Mutations in a minibinder against a phage gp6-like head-tail connector protein

The target was a phage gp6-like head-tail connector protein from Enterobacterales.

Target sequence: MTDFVTLKEVKDHLRRYIDEENDWLEDTISDASATVLDYVKGHRDEFIDEKGELIEGAALRRVRRGTLALIAVLDRIRAGEDKTAFPDGDLPFSVKAILRTLHVPTII

Starting binder sequence: MSPAERLLEDHREAVRELREEVKDDSRDEVYRKVREFENEWLDKLQELGIEDEDDFVRLAEKMNRAIVRMMKEVFEANN

Predicted starting complex, target first:
């Protein structure tokens, strides 16, 4: 189980510090991290070592930024944005843009 | 106008054109065409070479919101 961001980092990103949201945020961090990992799994060895520990560097920074961006989208959906505008099995355009260099190209 | 502002304006026009193309399509066809549209615009965004990460993300989020808003309008218009 690999979380790419901490609860504190997410609260700082959202600029909202409501302890009653902690359980939802922790579940959302886990879900978003798993979703991002699946999207960038072709580059896993650049940011996760053989022991499952995170490797600091440019790849991890991108992964963390994409994870924060996805959490921000999920937070807005919870706050009432239309879920149908976030298609199943896909990522928001902004998240895909951040993670593009870590996604396995289909052409090679 | 900056290159980023021009990209955003071009993107907004392209979204309006896509809306007209998909306005009578099934939900599945709208998603498929939006995915193809997004792939084209990911390339264009990356070609700008924006170095400031916050500026890059802000532009990408504006582009995303335009796409989402268009899909919502199409789905709600009905049918």
């Amino acid at each position: 189980m690999t979380d790419f961001v901490t609860l504190k980092e997410v609260k700082d990103h959202l600029r909202r510090y409501i302890d009653e949201e902690n359980d939802w945020l922790e579940d959302t961090i886990s879900d978003a991290s798993a979703t991002v990992l699946d999207y960038v799994k072709g580059h896993r060895d650049e940011f996760i070592d053989e022991k499952g520990e995170l490797i600091e560097g440019a790849a991890l920074r991108r992964v963390r930024r994409g994870t924060l961006a996805l959490i921000a989208v999920l937070d807005r959906i919870r706050a009432g944005e239309d879920k149908t505008a976030f298609p199943d099995g896909d990522l928001p355009f902004s998240v895909k843009a951040i993670l593009r260099t870590l996604h396995v190209p289909t052409i090679i | 106008m900056s290159p980023a502002e021009r990209l955003l304006e071009d993107h907004r026009e392209a979204v309006r054109e896509l809306r007209e193309e998909v306005k009578d399509d099934s939900r599945d066809e709208v998603y498929r065409k939006v995915r193809e549209f997004e792939n084209e615009w990911l390339d264009k965004l990356q070609e700008l070479g924006i170095e400031d990460e916050d500026d890059f993300v802000r532009l990408a989020e504006k582009m995303n919101r335009a796409i989402v808003r268009m899909m919502k309008e199409v789905f709600e218009a009905n049918n």

All structures and binding effects described here were computed, and none was measured.

The first round introduced N64H/E73A, and the binder was predicted to bind more tightly. Asn64, in its third helix, had touched target Phe93 and hydrogen-bonded to its backbone. Histidine gave up that bond but lay against target Phe86, Pro92, Phe93 and Ser94, a largely nonpolar patch that plausibly suits a flat ring. Binder position 73 made no lasting contact as either residue, so histidine was the likelier cause, although the pair was not separated. This design became the running best.

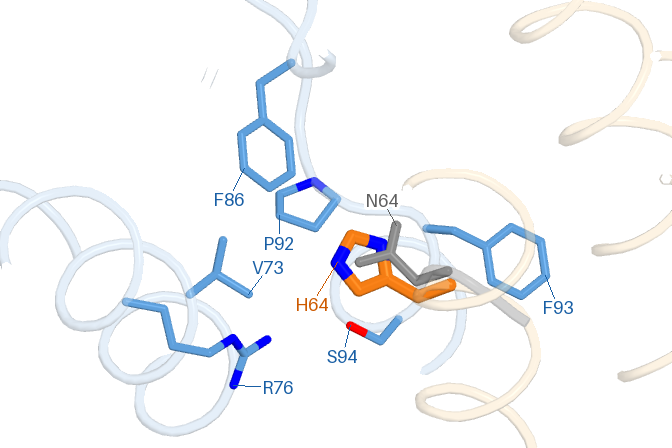
N64H near target Phe86, Pro92, Phe93 and Ser94, with the old side chain in gray, the new in orange and target residues in blue. These views use one predicted model apiece and draw its polar contacts as dashes; the text follows the consensus of the predictions, so the two can differ.

With E38F, the binder was predicted to bind far more weakly. Glu38, in its second helix, had rested on target Phe93 and formed a salt bridge with target Lys96, despite the nearby negative charge of target Asp90. The mutant could not be placed reliably on the target, perhaps because phenylalanine cannot pair with the lysine.

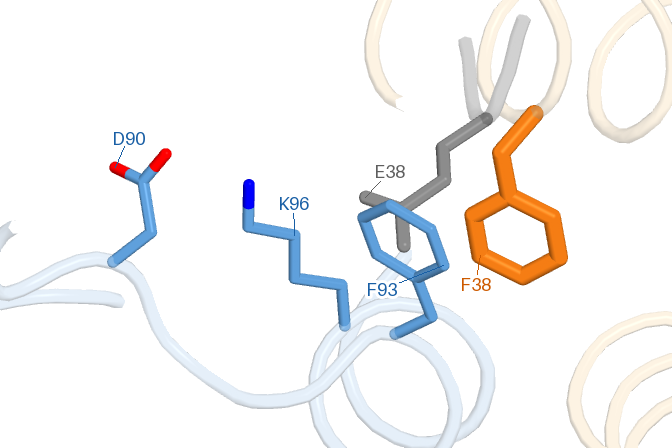
E38F beside target Asp90, Phe93 and Lys96.

Y31F/E61P was also predicted to bind far more weakly. Binder Tyr31 had hydrogen-bonded to the backbone of target Thr84 and touched Ala85 and Pro87, whereas phenylalanine met only Thr84. Binder Glu61 had paired with target Arg76 and hydrogen-bonded to Ser94, which proline only grazed. Other third-helix contacts with target Phe93, Ala97 and Ile98 disappeared, suggesting that proline, which lacks a backbone amide hydrogen, had disturbed the helix.

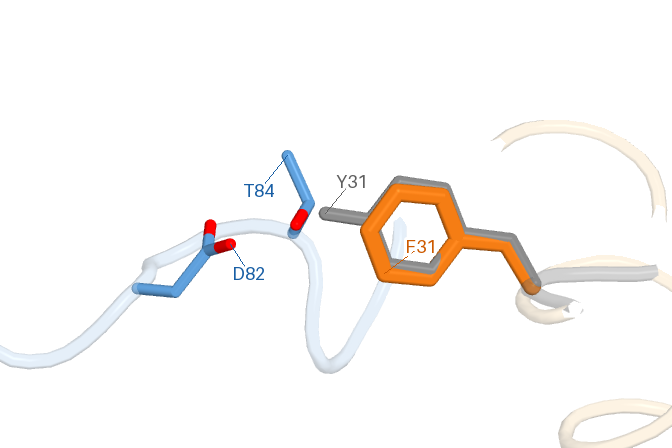
Y31F near target Asp82 and Thr84, with the old binder laid onto the new pose.

Q46E left predicted binding about the same. Gln46, in the binder's second helix, had only brushed target Arg100 and Thr101. Glutamate formed a salt bridge with Arg100, but at an exposed site such a pair may barely repay the cost of displacing water.

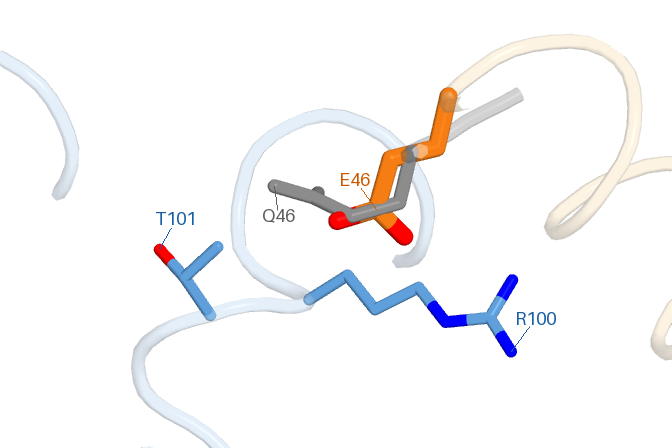
Q46E beside target Arg100 and Thr101.

Q46Y likewise made little difference to predicted binding. Tyrosine reached further than glutamine, lying against target Ala97, Arg100 and Thr101 and hydrogen-bonding to the Ala97 backbone. The position appeared tolerant, rewarding neither charge nor added surface, and Gln46 was retained.

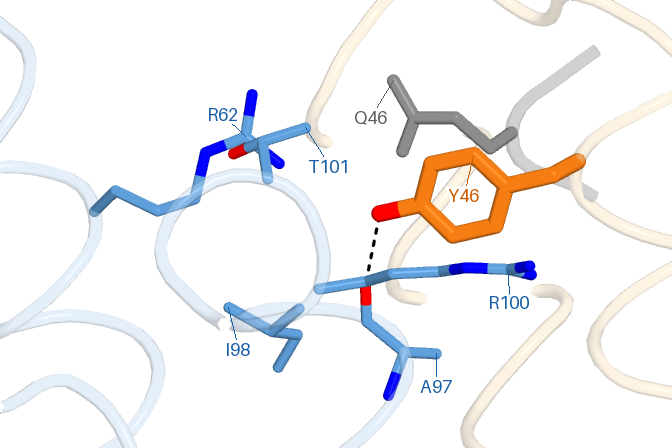
Q46Y among target Arg62, Ala97, Ile98, Arg100 and Thr101.

The next round, Y31I/I67V, gave a binder predicted to bind far more weakly. No dependable complex emerged to show what replaced the contacts of binder Tyr31 with target Thr84 to Pro87, or of binder Ile67 with target Phe93. Both new side chains were shorter and may have fallen short of their partners, but either mutation could have been responsible.

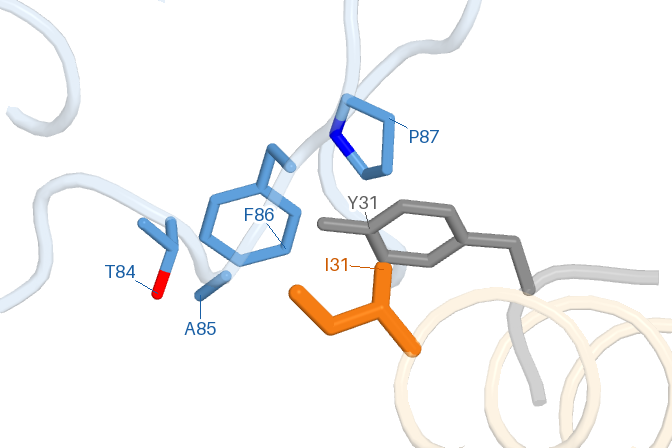
Y31I near target Thr84, Ala85, Phe86 and Pro87.

L42S/D43E was predicted to bind more weakly. Leu42, in the binder's second helix, had nestled among target Phe93, Lys96, Ala97 and Arg100, and the small, polar serine reached only Phe93. Glu43 kept the charge of Asp43 but lost its salt bridge to target Arg100. Binder Trp41 and Leu45 also left target Phe93, so lost packing and lost charge pairing may both have contributed.

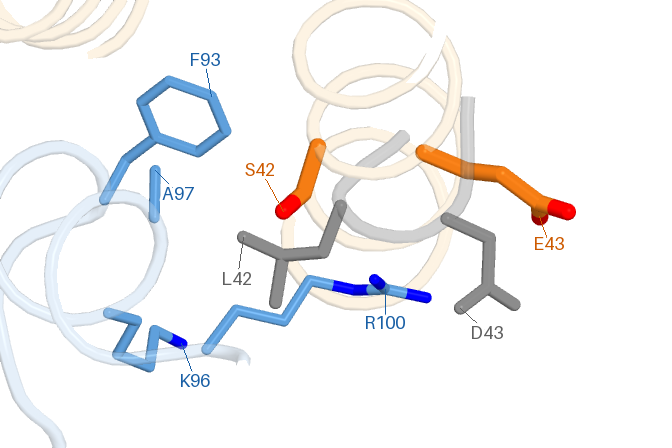
L42S/D43E facing target Phe93, Lys96, Ala97 and Arg100.

Predicted binding was essentially unchanged by E76Q. Neither residue at this third-helix position of the binder held a steady contact with the target, consistent with its charge mattering little. The mutation was not kept.

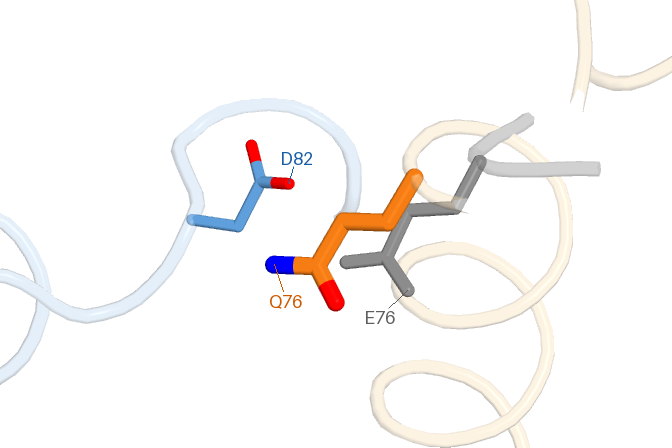
E76Q with target Asp82.

The R27A/F56Q binder was predicted to bind far more weakly. Alanine removed the hydrogen bond from binder Arg27 to the backbone of target Thr84. Phe56, in the binder's third helix, had covered target Ala97 and Ile98, whereas glutamine hydrogen-bonded to target Arg62 and the Ala97 backbone. Packing on target Phe86, Phe93 and Ser94 also thinned. Polar bonds may have been a poor substitute for a buried ring, though the mutations were not tested apart.

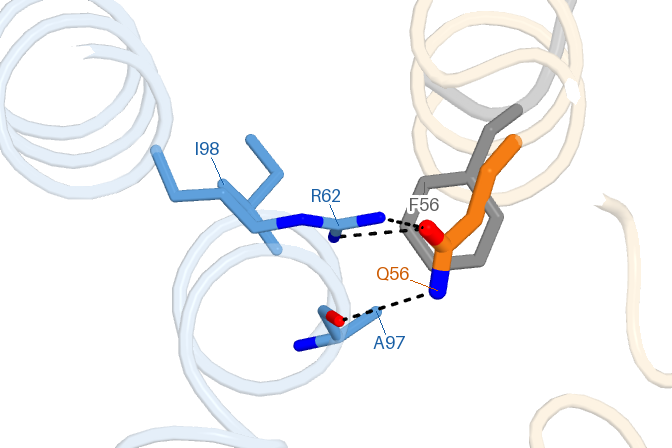
F56Q near target Arg62, Ala97 and Ile98.

E38A/V57I was predicted to bind far more weakly, and no credible bound arrangement was found. Binder Val57 had fitted against target Arg65 and Ile98, where isoleucine might have been crowded. However, alanine at binder position 38, like phenylalanine earlier, removed the carboxylate that paired with target Lys96, and that loss alone might explain the result.

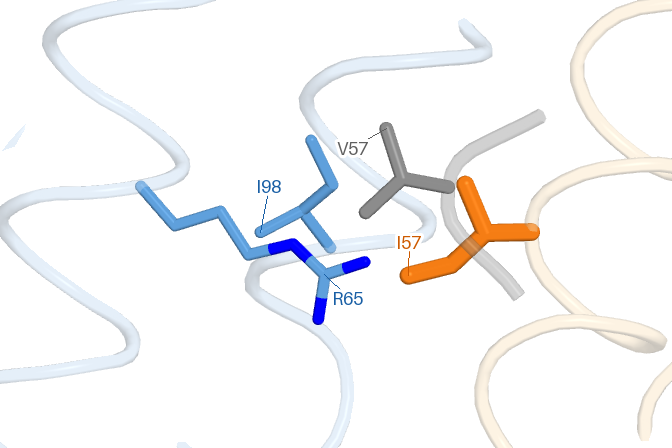
V57I beside target Arg65 and Ile98.

After L42W, the binder was predicted to bind far more weakly. Tryptophan touched the same target residues as leucine, Phe93, Lys96, Ala97 and Arg100, but the binder shifted, and its Tyr31 lost hold of target Thr84 and Pro87. The bulky ring probably fitted only by displacing the helix. Taken with the serine variant, this suggested a site sized for leucine.

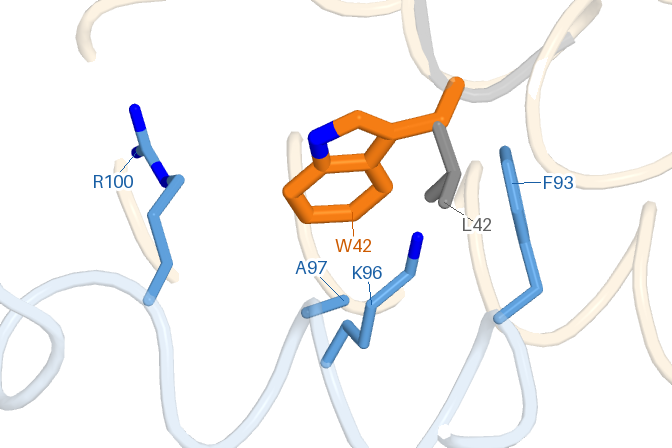
L42W among target Phe93, Lys96, Ala97 and Arg100, with the old binder laid onto the new pose.

D43Y/F56H was predicted to bind far more weakly as well. Tyrosine lost the salt bridge from binder Asp43 to target Arg100 and found no other partner. Histidine hydrogen-bonded to the backbone of target Ala97 but lacked the packing of binder Phe56 on Ala97 and Ile98. This echoed the glutamine variant and suggested a preference for a nonpolar residue, although each had a companion mutation.

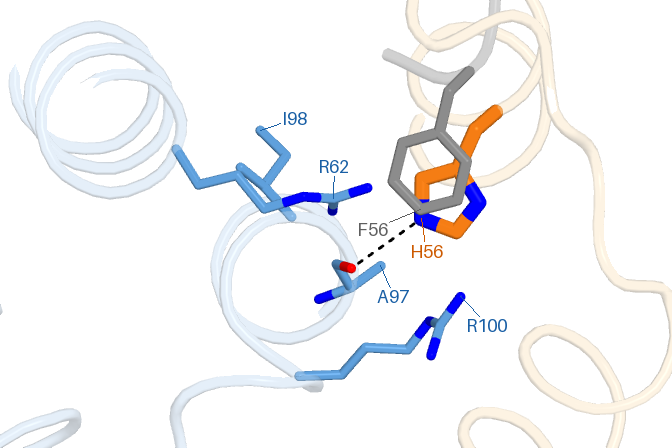
F56H near target Arg62, Ala97, Ile98 and Arg100.

R27K had no clear effect on predicted binding and was set aside. Arg27, in the binder's second helix, had hydrogen-bonded to the backbone of target Thr84, which lysine scarcely reached. The bond thus seemed dispensable, pointing toward F56Q as the costlier half of R27A/F56Q.

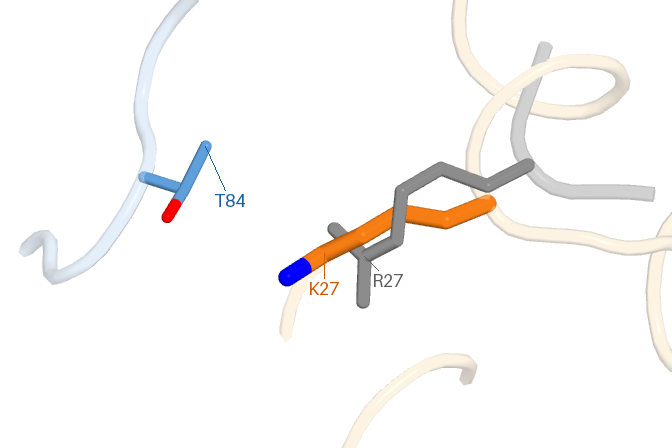
R27K beside target Thr84.

Y31F/M71I was predicted to bind about as tightly as the running best and was not adopted. Phenylalanine lost the hydrogen bond to target Thr84 but stayed on Ala85 and Pro87, while isoleucine touched target Ala85 as methionine had. Binder Val68 and Lys72 gained contact with target Asp82. Unless these changes masked a loss, the ring of Tyr31 mattered more than its hydroxyl, which further implicated proline in Y31F/E61P.

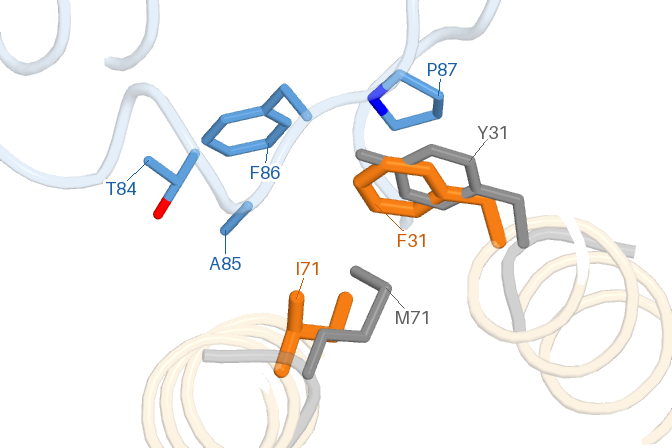
Y31F/M71I near target Thr84, Ala85, Phe86 and Pro87.

R69D was predicted to bind more tightly and became the running best. Neither residue at this third-helix position touched the target steadily, so direct contacts did not explain the gain. Nearby, binder Arg65 formed a salt bridge with target Asp82, binder Val68 settled against the same residue, and binder Lys72 hydrogen-bonded to the backbone of target Glu81. Reversing the charge may have helped orient these neighbors.

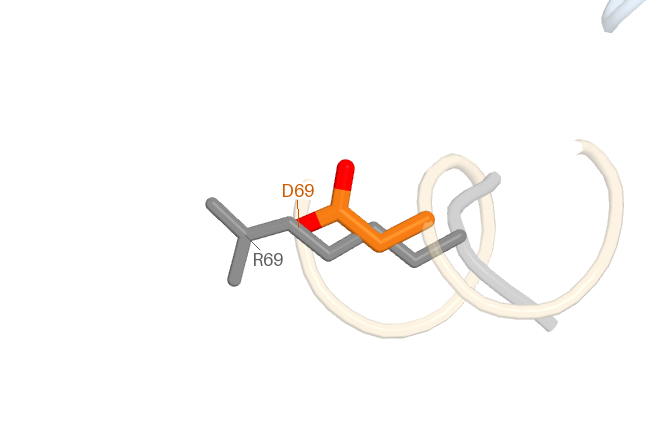
R69D, with no target residue close enough to be drawn.

Added to that design, E61A/M71I was predicted to bind more tightly still and was carried forward. In this complex binder Glu61 had only skimmed target Ser94, as alanine also did, so the mutation removed a little-used charge with a residue that favors helices. Ile71 sat against target Ala85, which Met71 now only brushed. Binder Val68 joined it there and binder Phe56 reached target Arg62, though some packing on target Phe93 and Ser94 was lost. Neither mutation could be credited alone.

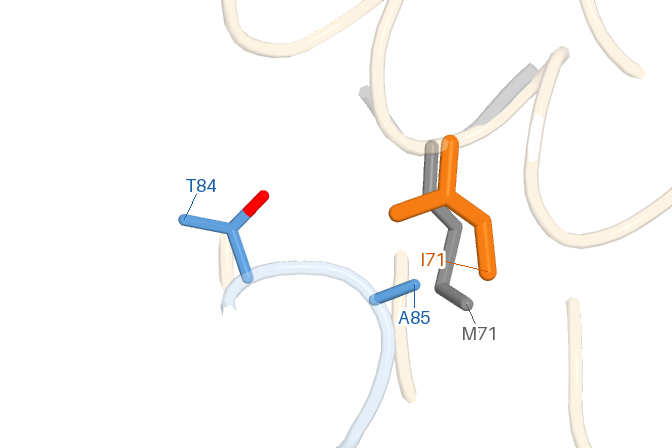
M71I beside target Thr84 and Ala85.

The reversion H64N was predicted to bind far more weakly than the running best. Asparagine recovered its hydrogen bond to the backbone of target Phe93 and still touched Phe93 and Ser94, but no longer reached Phe86. Binder Glu53 also lost a salt bridge to target Arg61. This single mutation isolated the value of histidine, which probably lay in spanning both phenylalanines.

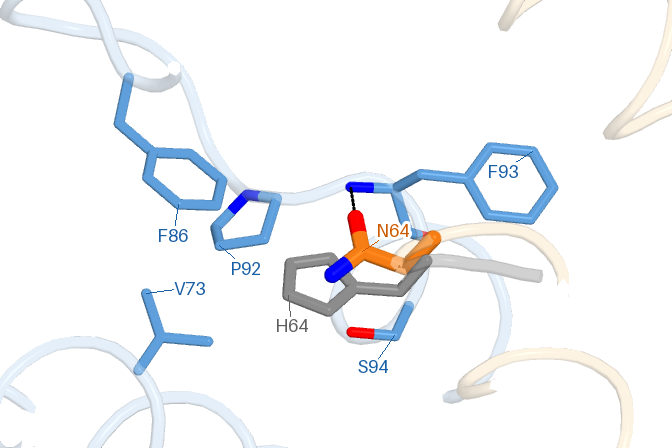
H64N near target Val73, Phe86, Pro92, Phe93 and Ser94.

The best design overall therefore carried E61A/N64H/R69D/M71I/E73A and was predicted to bind far more tightly than the starting binder.

Final binder sequence: MSPAERLLEDHREAVRELREEVKDDSRDEVYRKVREFENEWLDKLQELGIEDEDDFVRLAAKMHRAIVDMIKAVFEANN

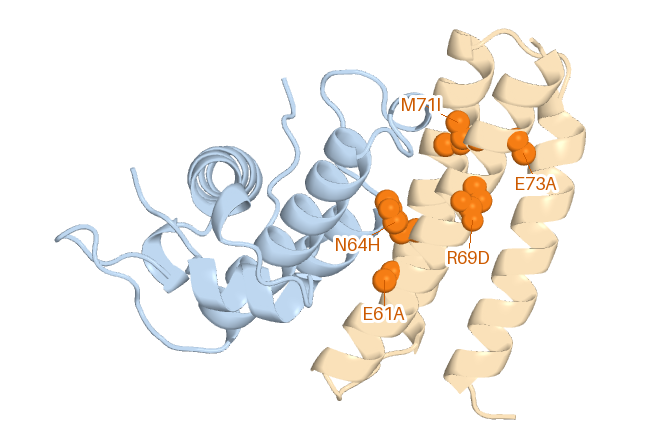
The final complex, with the target in pale blue, the binder in pale orange and side chains that differ from the start as orange spheres.

For this target, the predictions favored close packing around its Phe93, extending to Phe86 on one side and Ala97 and Ile98 on the other. On the binder, the clearest preferences were histidine at 64, a medium-sized nonpolar residue at 42 and glutamate at 38 facing target Lys96. Paired mutations gave weaker support for an aromatic ring at 31, phenylalanine at 56, aspartate at 43 facing target Arg100, and alanine at 61 with isoleucine at 71. Aspartate at 69 was favored, apparently indirectly, while positions 27, 46 and 76 tolerated the substitutions tried. The predictions argued against extra bulk at 42, loss of the acid at 38, proline within the third helix, and trading nonpolar packing for hydrogen bonds at 56 or 64.